The target is a DUF4262 domain-containing protein from Alphaproteobacteria.

Target sequence: MTADEYKAALQSILSAHAPGTLERLNAIKHSLPQKARQVKVGVHPGQSEEGFFDIAVHLEGPDLYVLNKTIASHRFLFEVKCVDGQMQPDVPMFDPDEVAFSVNDVIVDTCIEWVESLWQQLGGVGLPAVIFGDEGYGTTDSKPLLP

Starting antibody Fv, with heavy and light chains each numbered sequentially: VH: EVQLVESGGGLIQPGGSLRLSCVVSGFTLSNHGMSWIRQAPGKGLEWVSVIFAKGKTKYADSVKGRFTISRDSSQNTLYLQMNSLRAEDTAVYYCARLTKRNSAWGQGTLVTVSS VL: DIQMTQSPSPLSASVGDRVTITCQASQDIIRKLNWYQQKPGKAPKLLIHDAKYLQAGVPSRFSGSGSGTDFTFTISSLQPEDIATYYCQQSLSFPWTFGGGTKVEIK

Folding the sequences together gives this model.
């Protein structure tokens, strides 16, 4: 599988997940605590190039614990789980010793594009917003999202 | 099978230098994030440094500017260059590949910094 | 930096007991919490990643739960071979930080 084929496969899976993710984002948008000052969306791949990742919302402001507890039920926009040896959702998985490209770079770059498209559909959340990938991955450290 | 073997530990005086090595087998080193983690005698675990698959590095504040993590992909060897050693650097040093499916640690090498 | 607080610090229990260890993060780490087992003279061994997912080959008597800041590690029926020190570790952000450890001993 090439990097372009992997990106296309991820885009397909993420697109199928988008309606549920938009519902969660709308729930967050309409329940933002008054003390929230910024929304951050984090793309969190695994430390190795195996294909694990999640995407989560982080609220910034005073008392991060209290703030982020308010969104706990909706904060995972996407999550890859291993259940009984099976990936759910069924994302491509890699042996890092056999893959010819950076799996985590493709994950971060693809997920940033996907979340940007969701933010456009959402029309923003009414706060400054950024998206970032975990340090060391992707082509961009952080990027503003539509406020 | 996956193996990680540390070496290069020993007794050194404060202000001295040591270079730790970690030879890996069963996987390609440069495709993985690799860490050094240390454990002072009778104490808990402390993360020291990471090198990401793409070569970016990070360090604990306590070692920043004194320690350098590096690798030689052709020899499947991870290194920790330790300069300006202090008594508080005394520990067993582990190299580790930390993944969700297949975490692997070496046996550790003891570094003792004492006059 | 994110501090990790484990309790109890030492723990003494009988074979067959349910053992519970808690770990509290100083700030929200979502589910980015790992549990390690370290037997005397050995390197740590990863048992649980992302709060609740067991590594392959780890016995089902081990389990984990929690999210946010409060996490729990459970041994449903303590066995003699479970004598070890257990550490939690957050993997959300660098520097990665470990709890102080919980030494589990048989009464």
């Amino acid at each position: 599988m090439t990097a372009d084929e992997y990106k296309a496969a991820l885009q397909s899976i993420l697109s199928a997940h988008a309606p549920g993710t938009l519902e969660r984002l709308n729930a967050i948008k309409h329940s933002l605590p008054q003390k929230a000052r910024q929304v951050k969306v984090g793309v969190h791949p695994g430390q190795s190039e195996e294909g694990f990742f999640d995407i989560a919302v982080h609220l910034e402001g005073p008392d991060l614990y209290v703030l982020n507890k308010t969104i706990a039920s909706h904060r995972f926009l996407f999550e890859v789980k291993c259940v009984d040896g099976q990936m759910q959702p069924d994302v491509p998985m890699f042996d890092p010793d056999e893959v010819a490209f950076s799996v985590n770079d493709v994950i971060v770059d693809t997920c940033i594009e996907w979340v940007e498209s969701l933010w456009q559909q959402l029309g923003g959340v009414g706060l400054p917003a950024v998206i970032f990938g975990d340090e060391g991955y992707g082509t961009t450290d952080s990027k503003p999202l539509l406020p | 099978e996956v193996q990680l073997v540390e070496s290069g530990g020993g007794l050194i005086q404060p202000g001295g230098s040591l270079r730790l090595s970690c030879v890996v087998s069963g996987f390609t080193l440069s495709n993985h994030g690799m860490s050094w983690i240390r454990q002072a005698p009778g104490k808990g675990l402390e993360w020291v440094s990471v090198i990401f698959a793409k070569g970016k590095t990070k360090y604990a504040d306590s070692v920043k500017g004194r320690f350098t993590i590096s690798r030689d992909s052709s020899q499947n060897t991870l290194y920790l260059q330790m300069n300006s050693l202090r008594a508080e650097d005394t520990a067993v040093y582990y190299c580790a590949r930390l993944t969700k499916r297949n975490s692997a640690w070496g046996q550790g090498t003891l570094v003792t910094v004492s006059s | 930096d994110i501090q990790m607080t484990q309790s109890p610090s030492p723990l003494s229990a009988s074979v067959g007991d349910r053992v519970t260890i808690t770990c509290q993060a100083s700030q929200d780490i979502i589910r980015k919490l790992n549990w390690y087992q370290q037997k005397p003279g050995k390197a740590p061994k990863l048992l649980i990643h992302d709060a609740k997912y067991l590594q392959a080959g780890v016995p089902s008597r081990f389990s984990g739960s929690g999210s946010g800041t409060d996490f729990t590690f459970t041994i449903s029926s303590l066995q003699p071979e479970d004598i070890a020190t257990y550490y939690c570790q957050q993997s959300l952000s660098f520097p990665w930080t470990f709890g102080g450890g919980t030494k589990v001993e048989i009464k």

All structures and binding outcomes here are computed, not measured.

Is heavy F52D + K58F predicted to improve binding to the target?

Prediction: No, it probably makes binding worse. In the starting design, our first baseline, these CDR-H2 residues face target E135: F52 grazes it and K58 forms a salt bridge. The candidate has no reliable pose, but trading a positive charge for a negative one near a glutamate is a plausible cost.

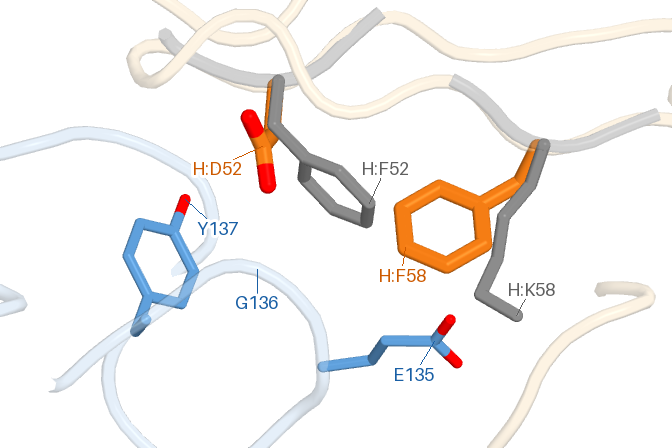
Heavy F52D + K58F overlaid on the baseline pose near target E135 and Y137, with old side chains gray, new ones orange and target residues blue. Only one of the repeated predictions is pictured each time, with dashes for its possible hydrogen bonds; only those that persist from model to model count as bonds in the text.

Is heavy H32N + R101D likely to make the binder stickier?

Prediction: No, probably less sticky. H32 in CDR-H1 hydrogen-bonds to target S48 and D97, and R101 in CDR-H3 pairs with target E50. The new pose is uncertain, though an aspartate could repel E50.

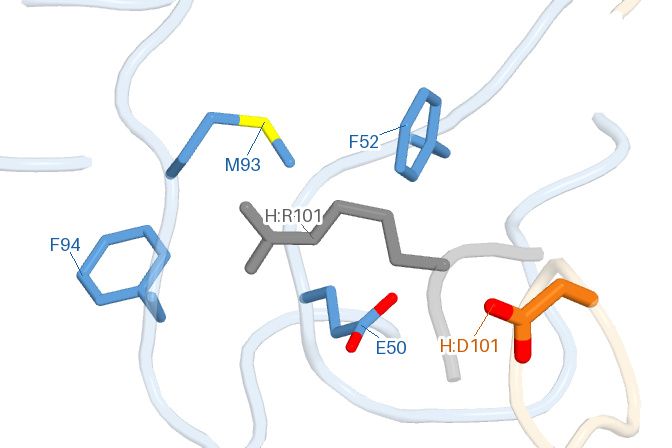
Heavy R101D overlaid on the baseline pose near target E50 and F52.

Does heavy K54N + K56H + light W96Y compromise predicted recognition of the target?

Prediction: Yes, recognition is compromised. The CDR-H2 lysines form salt bridges with target D105 and E135, while W96 in CDR-L3 rests against target Q47. No dependable pose emerges, but losing two charge pairs may explain the decline.

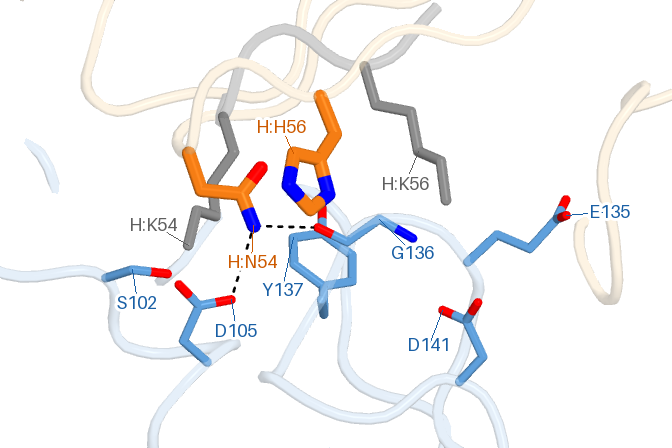
Heavy K54N + K56H near target D105 and E135.

Does heavy K58R + light K32Y improve modelled binding?

Prediction: Yes, greatly, and this becomes the baseline. Arginine keeps the salt bridge to target E135. In CDR-L1, tyrosine still lies against target H44 and replaces the lysine's salt bridge to target D54 with a hydrogen bond, while light R31 gains a bridge to D54. Heavy F52 settles onto target E135 and G136, although CDR-H1 loses some contacts. Neither mutation can be credited alone.

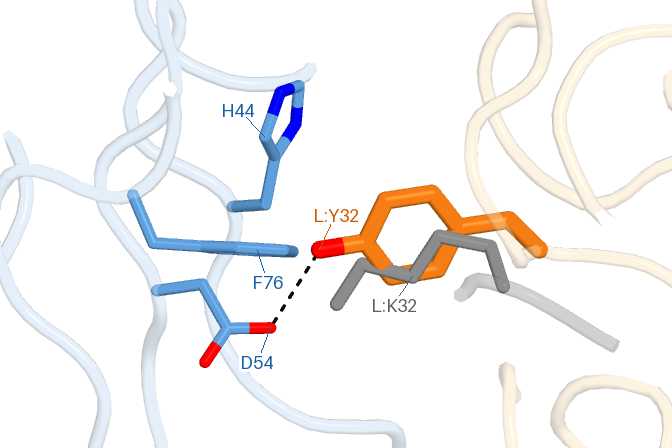
Light K32Y near target H44 and D54.

Is heavy K100Y + R101N + light L92V likely to make the binder stickier?

Prediction: No, much less sticky. K100 in CDR-H3 touches target Q47 and pairs with target D134, whereas tyrosine leans on target F52. The other two positions lose only faint contacts, so the missing salt bridge is the likeliest cause.

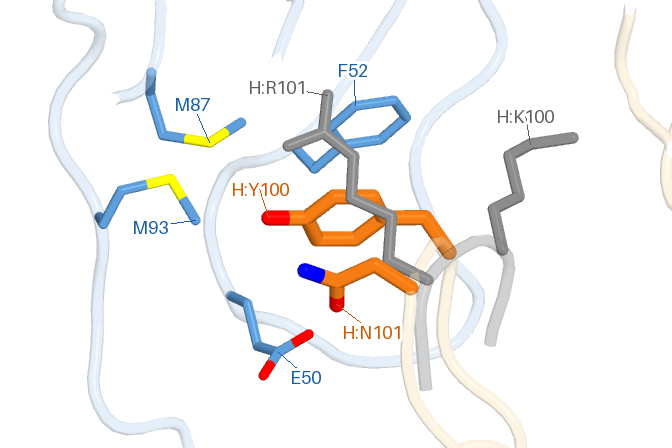
Heavy K100Y + R101N near target E50 and F52, with the old binder overlaid on the new pose.

Does heavy R101N + light F94L compromise predicted recognition?

Prediction: Yes, recognition suffers. R101 only brushes target F52, while asparagine packs there and hydrogen-bonds to target E50. Leucine in CDR-L3 makes firmer contact with target E135 than phenylalanine does. These added contacts do not explain the decline.

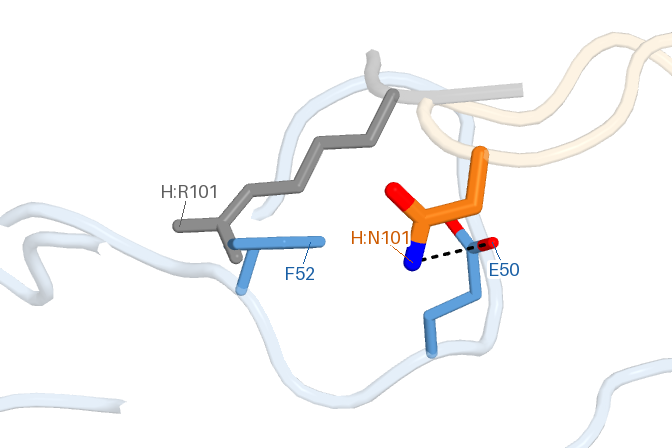
Heavy R101N near target E50 and F52, with the old binder overlaid on the new pose.

Is heavy K100I + light Y32N predicted to improve binding?

Prediction: No, it makes binding far worse. Isoleucine lies against target S48 and F52 but cannot pair with target D134. The short asparagine loses the tyrosine's hold on target H44 and D54, and heavy K56 loses its bridge to target E135. Charge and reach may both matter.

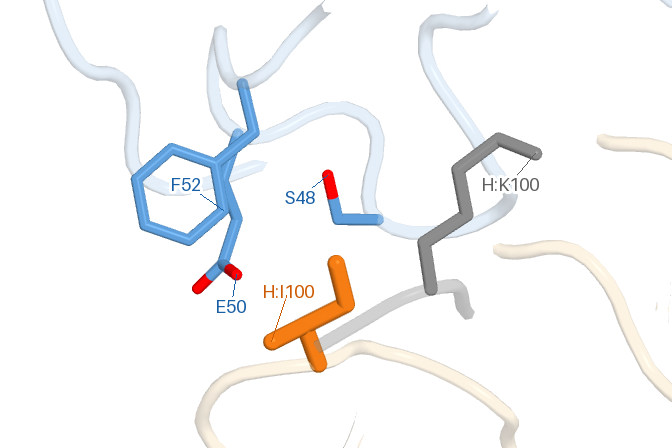
Heavy K100I near target S48 and F52, with the old binder overlaid on the new pose.

Is heavy K54L + light D28P likely to make the binder stickier?

Prediction: No, likely less sticky. Leucine touches target D105 without the lysine's salt bridge. Proline in CDR-L1 meets target L64, giving up the aspartate's contact with target N68 and bridge to R75. Nonpolar contact seems a poor substitute for these charge pairs.

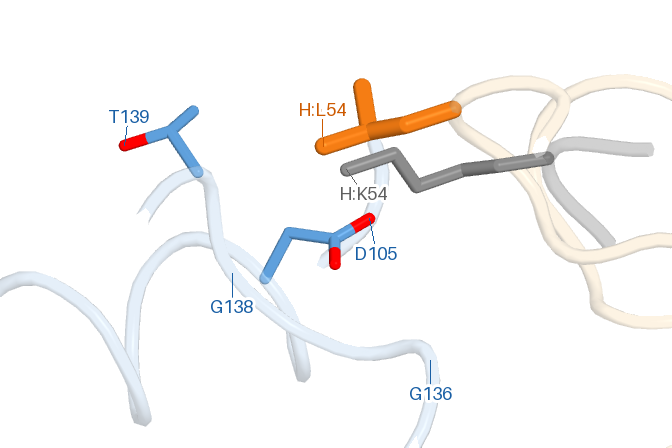
Heavy K54L near target D105 and G138.

Does heavy T99W + light R31Y + F94Y compromise predicted recognition?

Prediction: Yes, it is weakened. Tryptophan in CDR-H3 extends the threonine's contact with target Q47 to S48, and light position 94 still only grazes target E135. Light Y31 turns the arginine's salt bridges with target D54 and E79 into hydrogen bonds, which may suit this acidic patch less well.

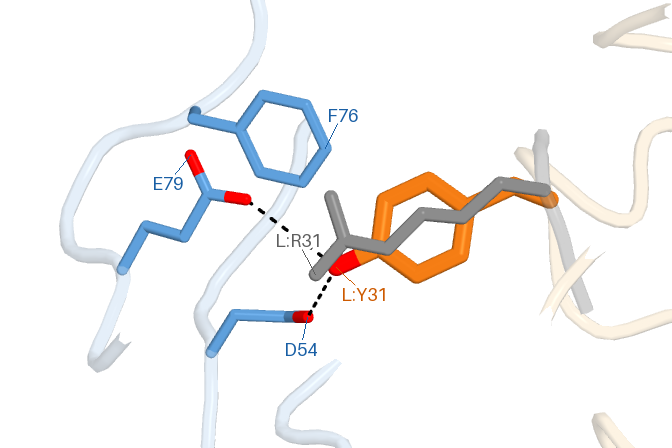
Light R31Y near target D54, F76 and E79.

Does heavy T28I + G33A + T99D improve modelled binding?

Prediction: Yes, and all three are carried forward. In CDR-H1, T28 hardly meets target D97, whereas isoleucine packs against it and hydrogen-bonds through its backbone. Alanine adds a contact with target Q47 that glycine lacks, and position 99 shifts from Q47 to S48. A closer fit along these target loops may underlie the shared gain.

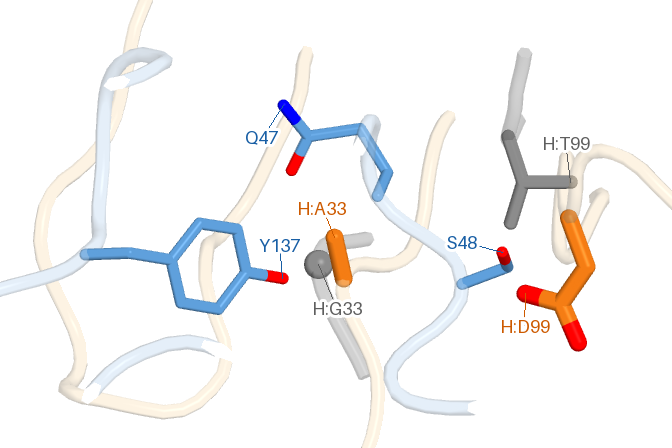
Heavy T99D + G33A near target Q47 and S48.

Is heavy A53T + light Y53T likely to make the binder stickier?

Prediction: Yes, likely stickier, giving a new baseline. In CDR-H2, threonine offers a hydroxyl that alanine lacks and hydrogen-bonds to target E49. In CDR-L2, the smaller side chain lets go of target C82. Heavy D99 also gains a hydrogen bond to the backbone of target Q47, so the new polar contacts may outweigh those lost.

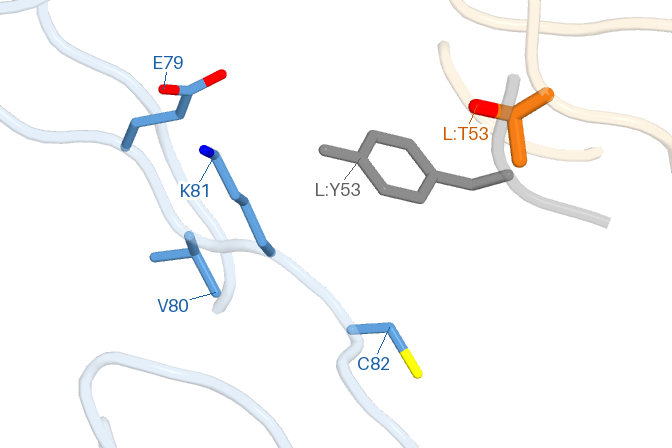
Light Y53T near target K81 and C82.

Does heavy N31D + R58F compromise predicted recognition?

Prediction: Yes, severely. N31 in CDR-H1 hydrogen-bonds to target D97 and the backbone of P96; aspartate loses both bonds and puts like charges side by side. Phenylalanine touches target E135 but forfeits the salt bridge. Both mutations appear ill suited to an acidic surface.

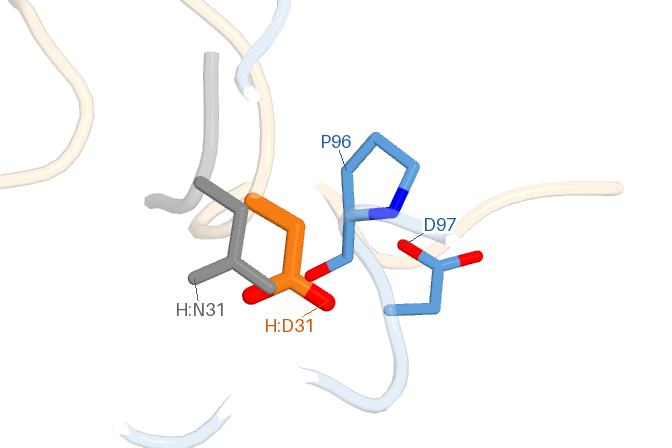
Heavy N31D near target P96 and D97.

Is heavy D99N + R101Y predicted to improve binding?

Prediction: No, it makes binding worse. Asparagine keeps contact with target Q47 but loses G46 and the aspartate's hydrogen bond to the Q47 backbone. Tyrosine stays on target F52 without the arginine's bond to the V80 backbone. Those two lost bonds may account for the drop.

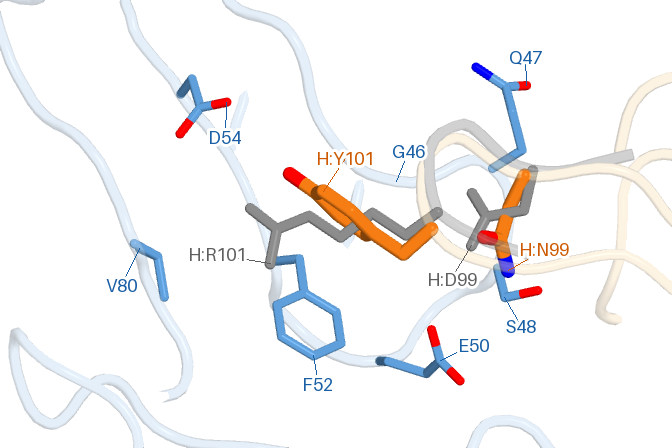
Heavy D99N + R101Y near target G46, Q47, F52 and V80.

Is heavy L29V + H32Y + light F94Y likely to make the binder stickier?

Prediction: Yes, likely stickier, and the baseline takes all three. Heavy H32 touches only target P96, while the larger tyrosine spans S48, P96 and D97. Heavy position 29 stays off the target, and light position 94 remains marginal. The broader packing of heavy Y32 is a plausible cause, though it is not tested alone.

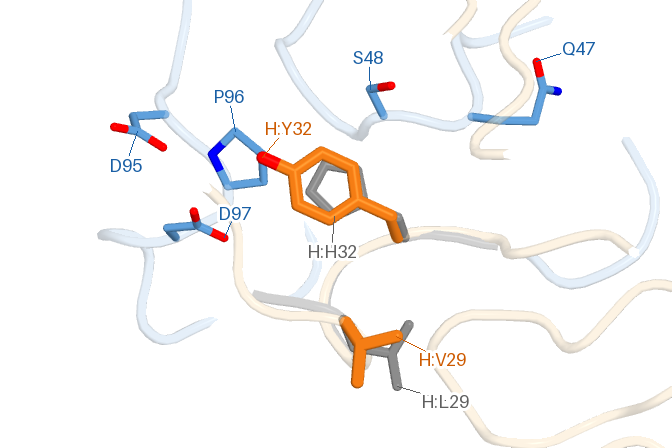
Heavy H32Y + L29V near target S48, P96 and D97.

Does heavy F52Y + light I30N compromise predicted recognition?

Prediction: Yes, severely. Heavy position 52 still lies on target E135 and G136, and light position 30 in CDR-L1 still lies on target R75 and F76, so the contacts leave the result unexplained. One possibility is that these packing sites dislike added polar groups.

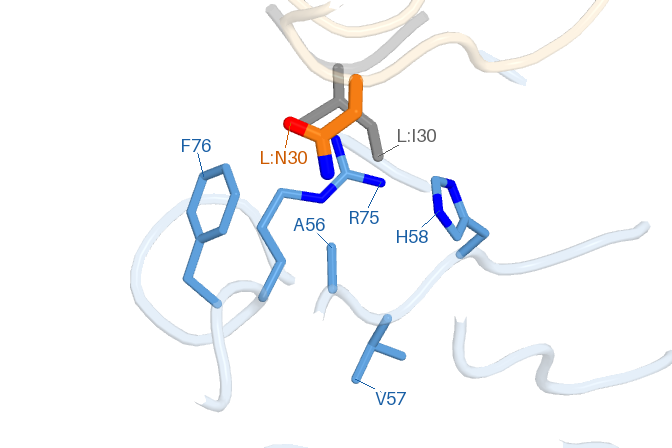
Light I30N near target R75 and F76.

Does heavy K54R + light D28S + L92K improve modelled binding?

Prediction: No, it makes binding far worse. Heavy K54 pairs with target D105 and bonds to the G138 backbone, light D28 pairs with target R75, and light L92 in CDR-L3 skims target H44 and D134. Serine removes a charge and arginine adds bulk, but without a trustworthy pose the cause stays open.

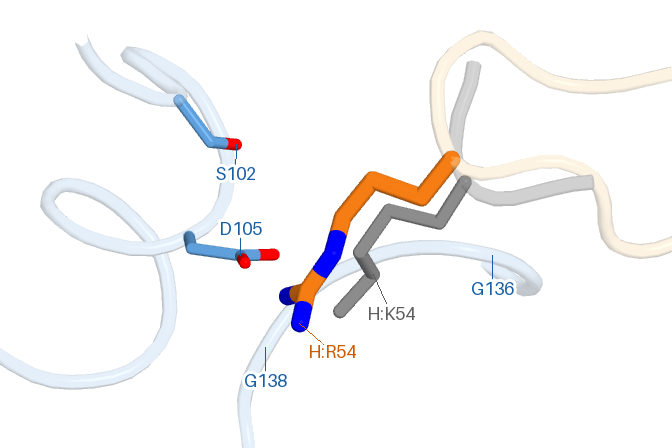
Heavy K54R overlaid on the baseline pose near target D105 and G138.

Is heavy D99Y + R101K likely to make the binder stickier?

Prediction: No, much less sticky. Tyrosine touches target Q47 and S48 but loses the aspartate's hydrogen bonds to their backbones. In this baseline, R101 reaches target F52, D54 and V80, while lysine holds no lasting contact. Keeping the positive charge does not appear to preserve this network.

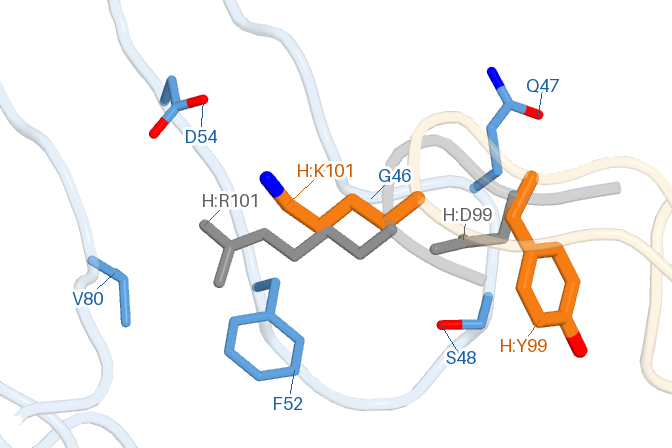
Heavy D99Y + R101K near target Q47, S48, F52, D54 and V80.

The best design carries heavy T28I + L29V + H32Y + G33A + A53T + K58R + T99D and light K32Y + Y53T + F94Y. Its interface is modelled with confidence, and it is predicted to bind far better than the start.

Final sequence: VH: EVQLVESGGGLIQPGGSLRLSCVVSGFIVSNYAMSWIRQAPGKGLEWVSVIFTKGKTRYADSVKGRFTISRDSSQNTLYLQMNSLRAEDTAVYYCARLDKRNSAWGQGTLVTVSS VL: DIQMTQSPSPLSASVGDRVTITCQASQDIIRYLNWYQQKPGKAPKLLIHDAKTLQAGVPSRFSGSGSGTDFTFTISSLQPEDIATYYCQQSLSYPWTFGGGTKVEIK

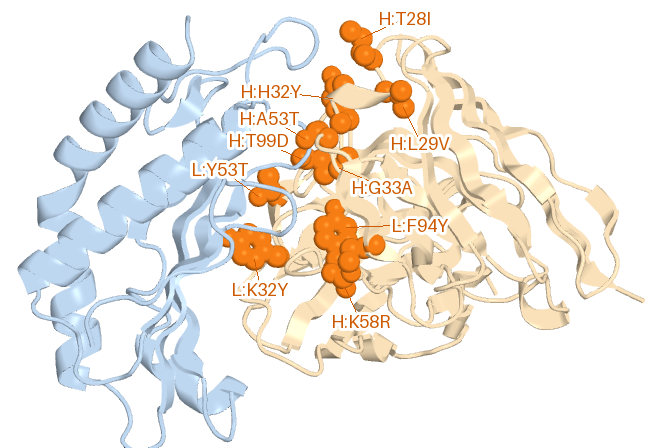
The final complex, with the target pale blue, the binder pale orange and side chains that differ from the start as orange spheres.

Every candidate combines mutations, so preferences at single positions are inferences. The predictions favor positive side chains facing the target's acidic residues: heavy K54 at D105, heavy K56 and R58 at E135, heavy K100 at D134, heavy R101 at D54, and light R31 at E79. Light D28 supplies the opposite charge for target R75.

They also favor hydrogen bonds from heavy D99 to the target's Q47 and S48 backbone, from heavy T53 to E49, and from heavy N31 to P96 and D97. Packing comes from nonpolar heavy I28 on target D97, heavy F52 on E135 and G136, and light I30 on R75 and F76. Tyrosine suits both heavy position 32, beside target P96, and light position 32, beside target H44 and D54.

The predictions argue against stripping these charges, placing an acid next to target D97 or E135, putting bulky aromatics at heavy position 99, and making heavy F52 and light I30 more polar together. Even swaps between lysine and arginine need checking at each site.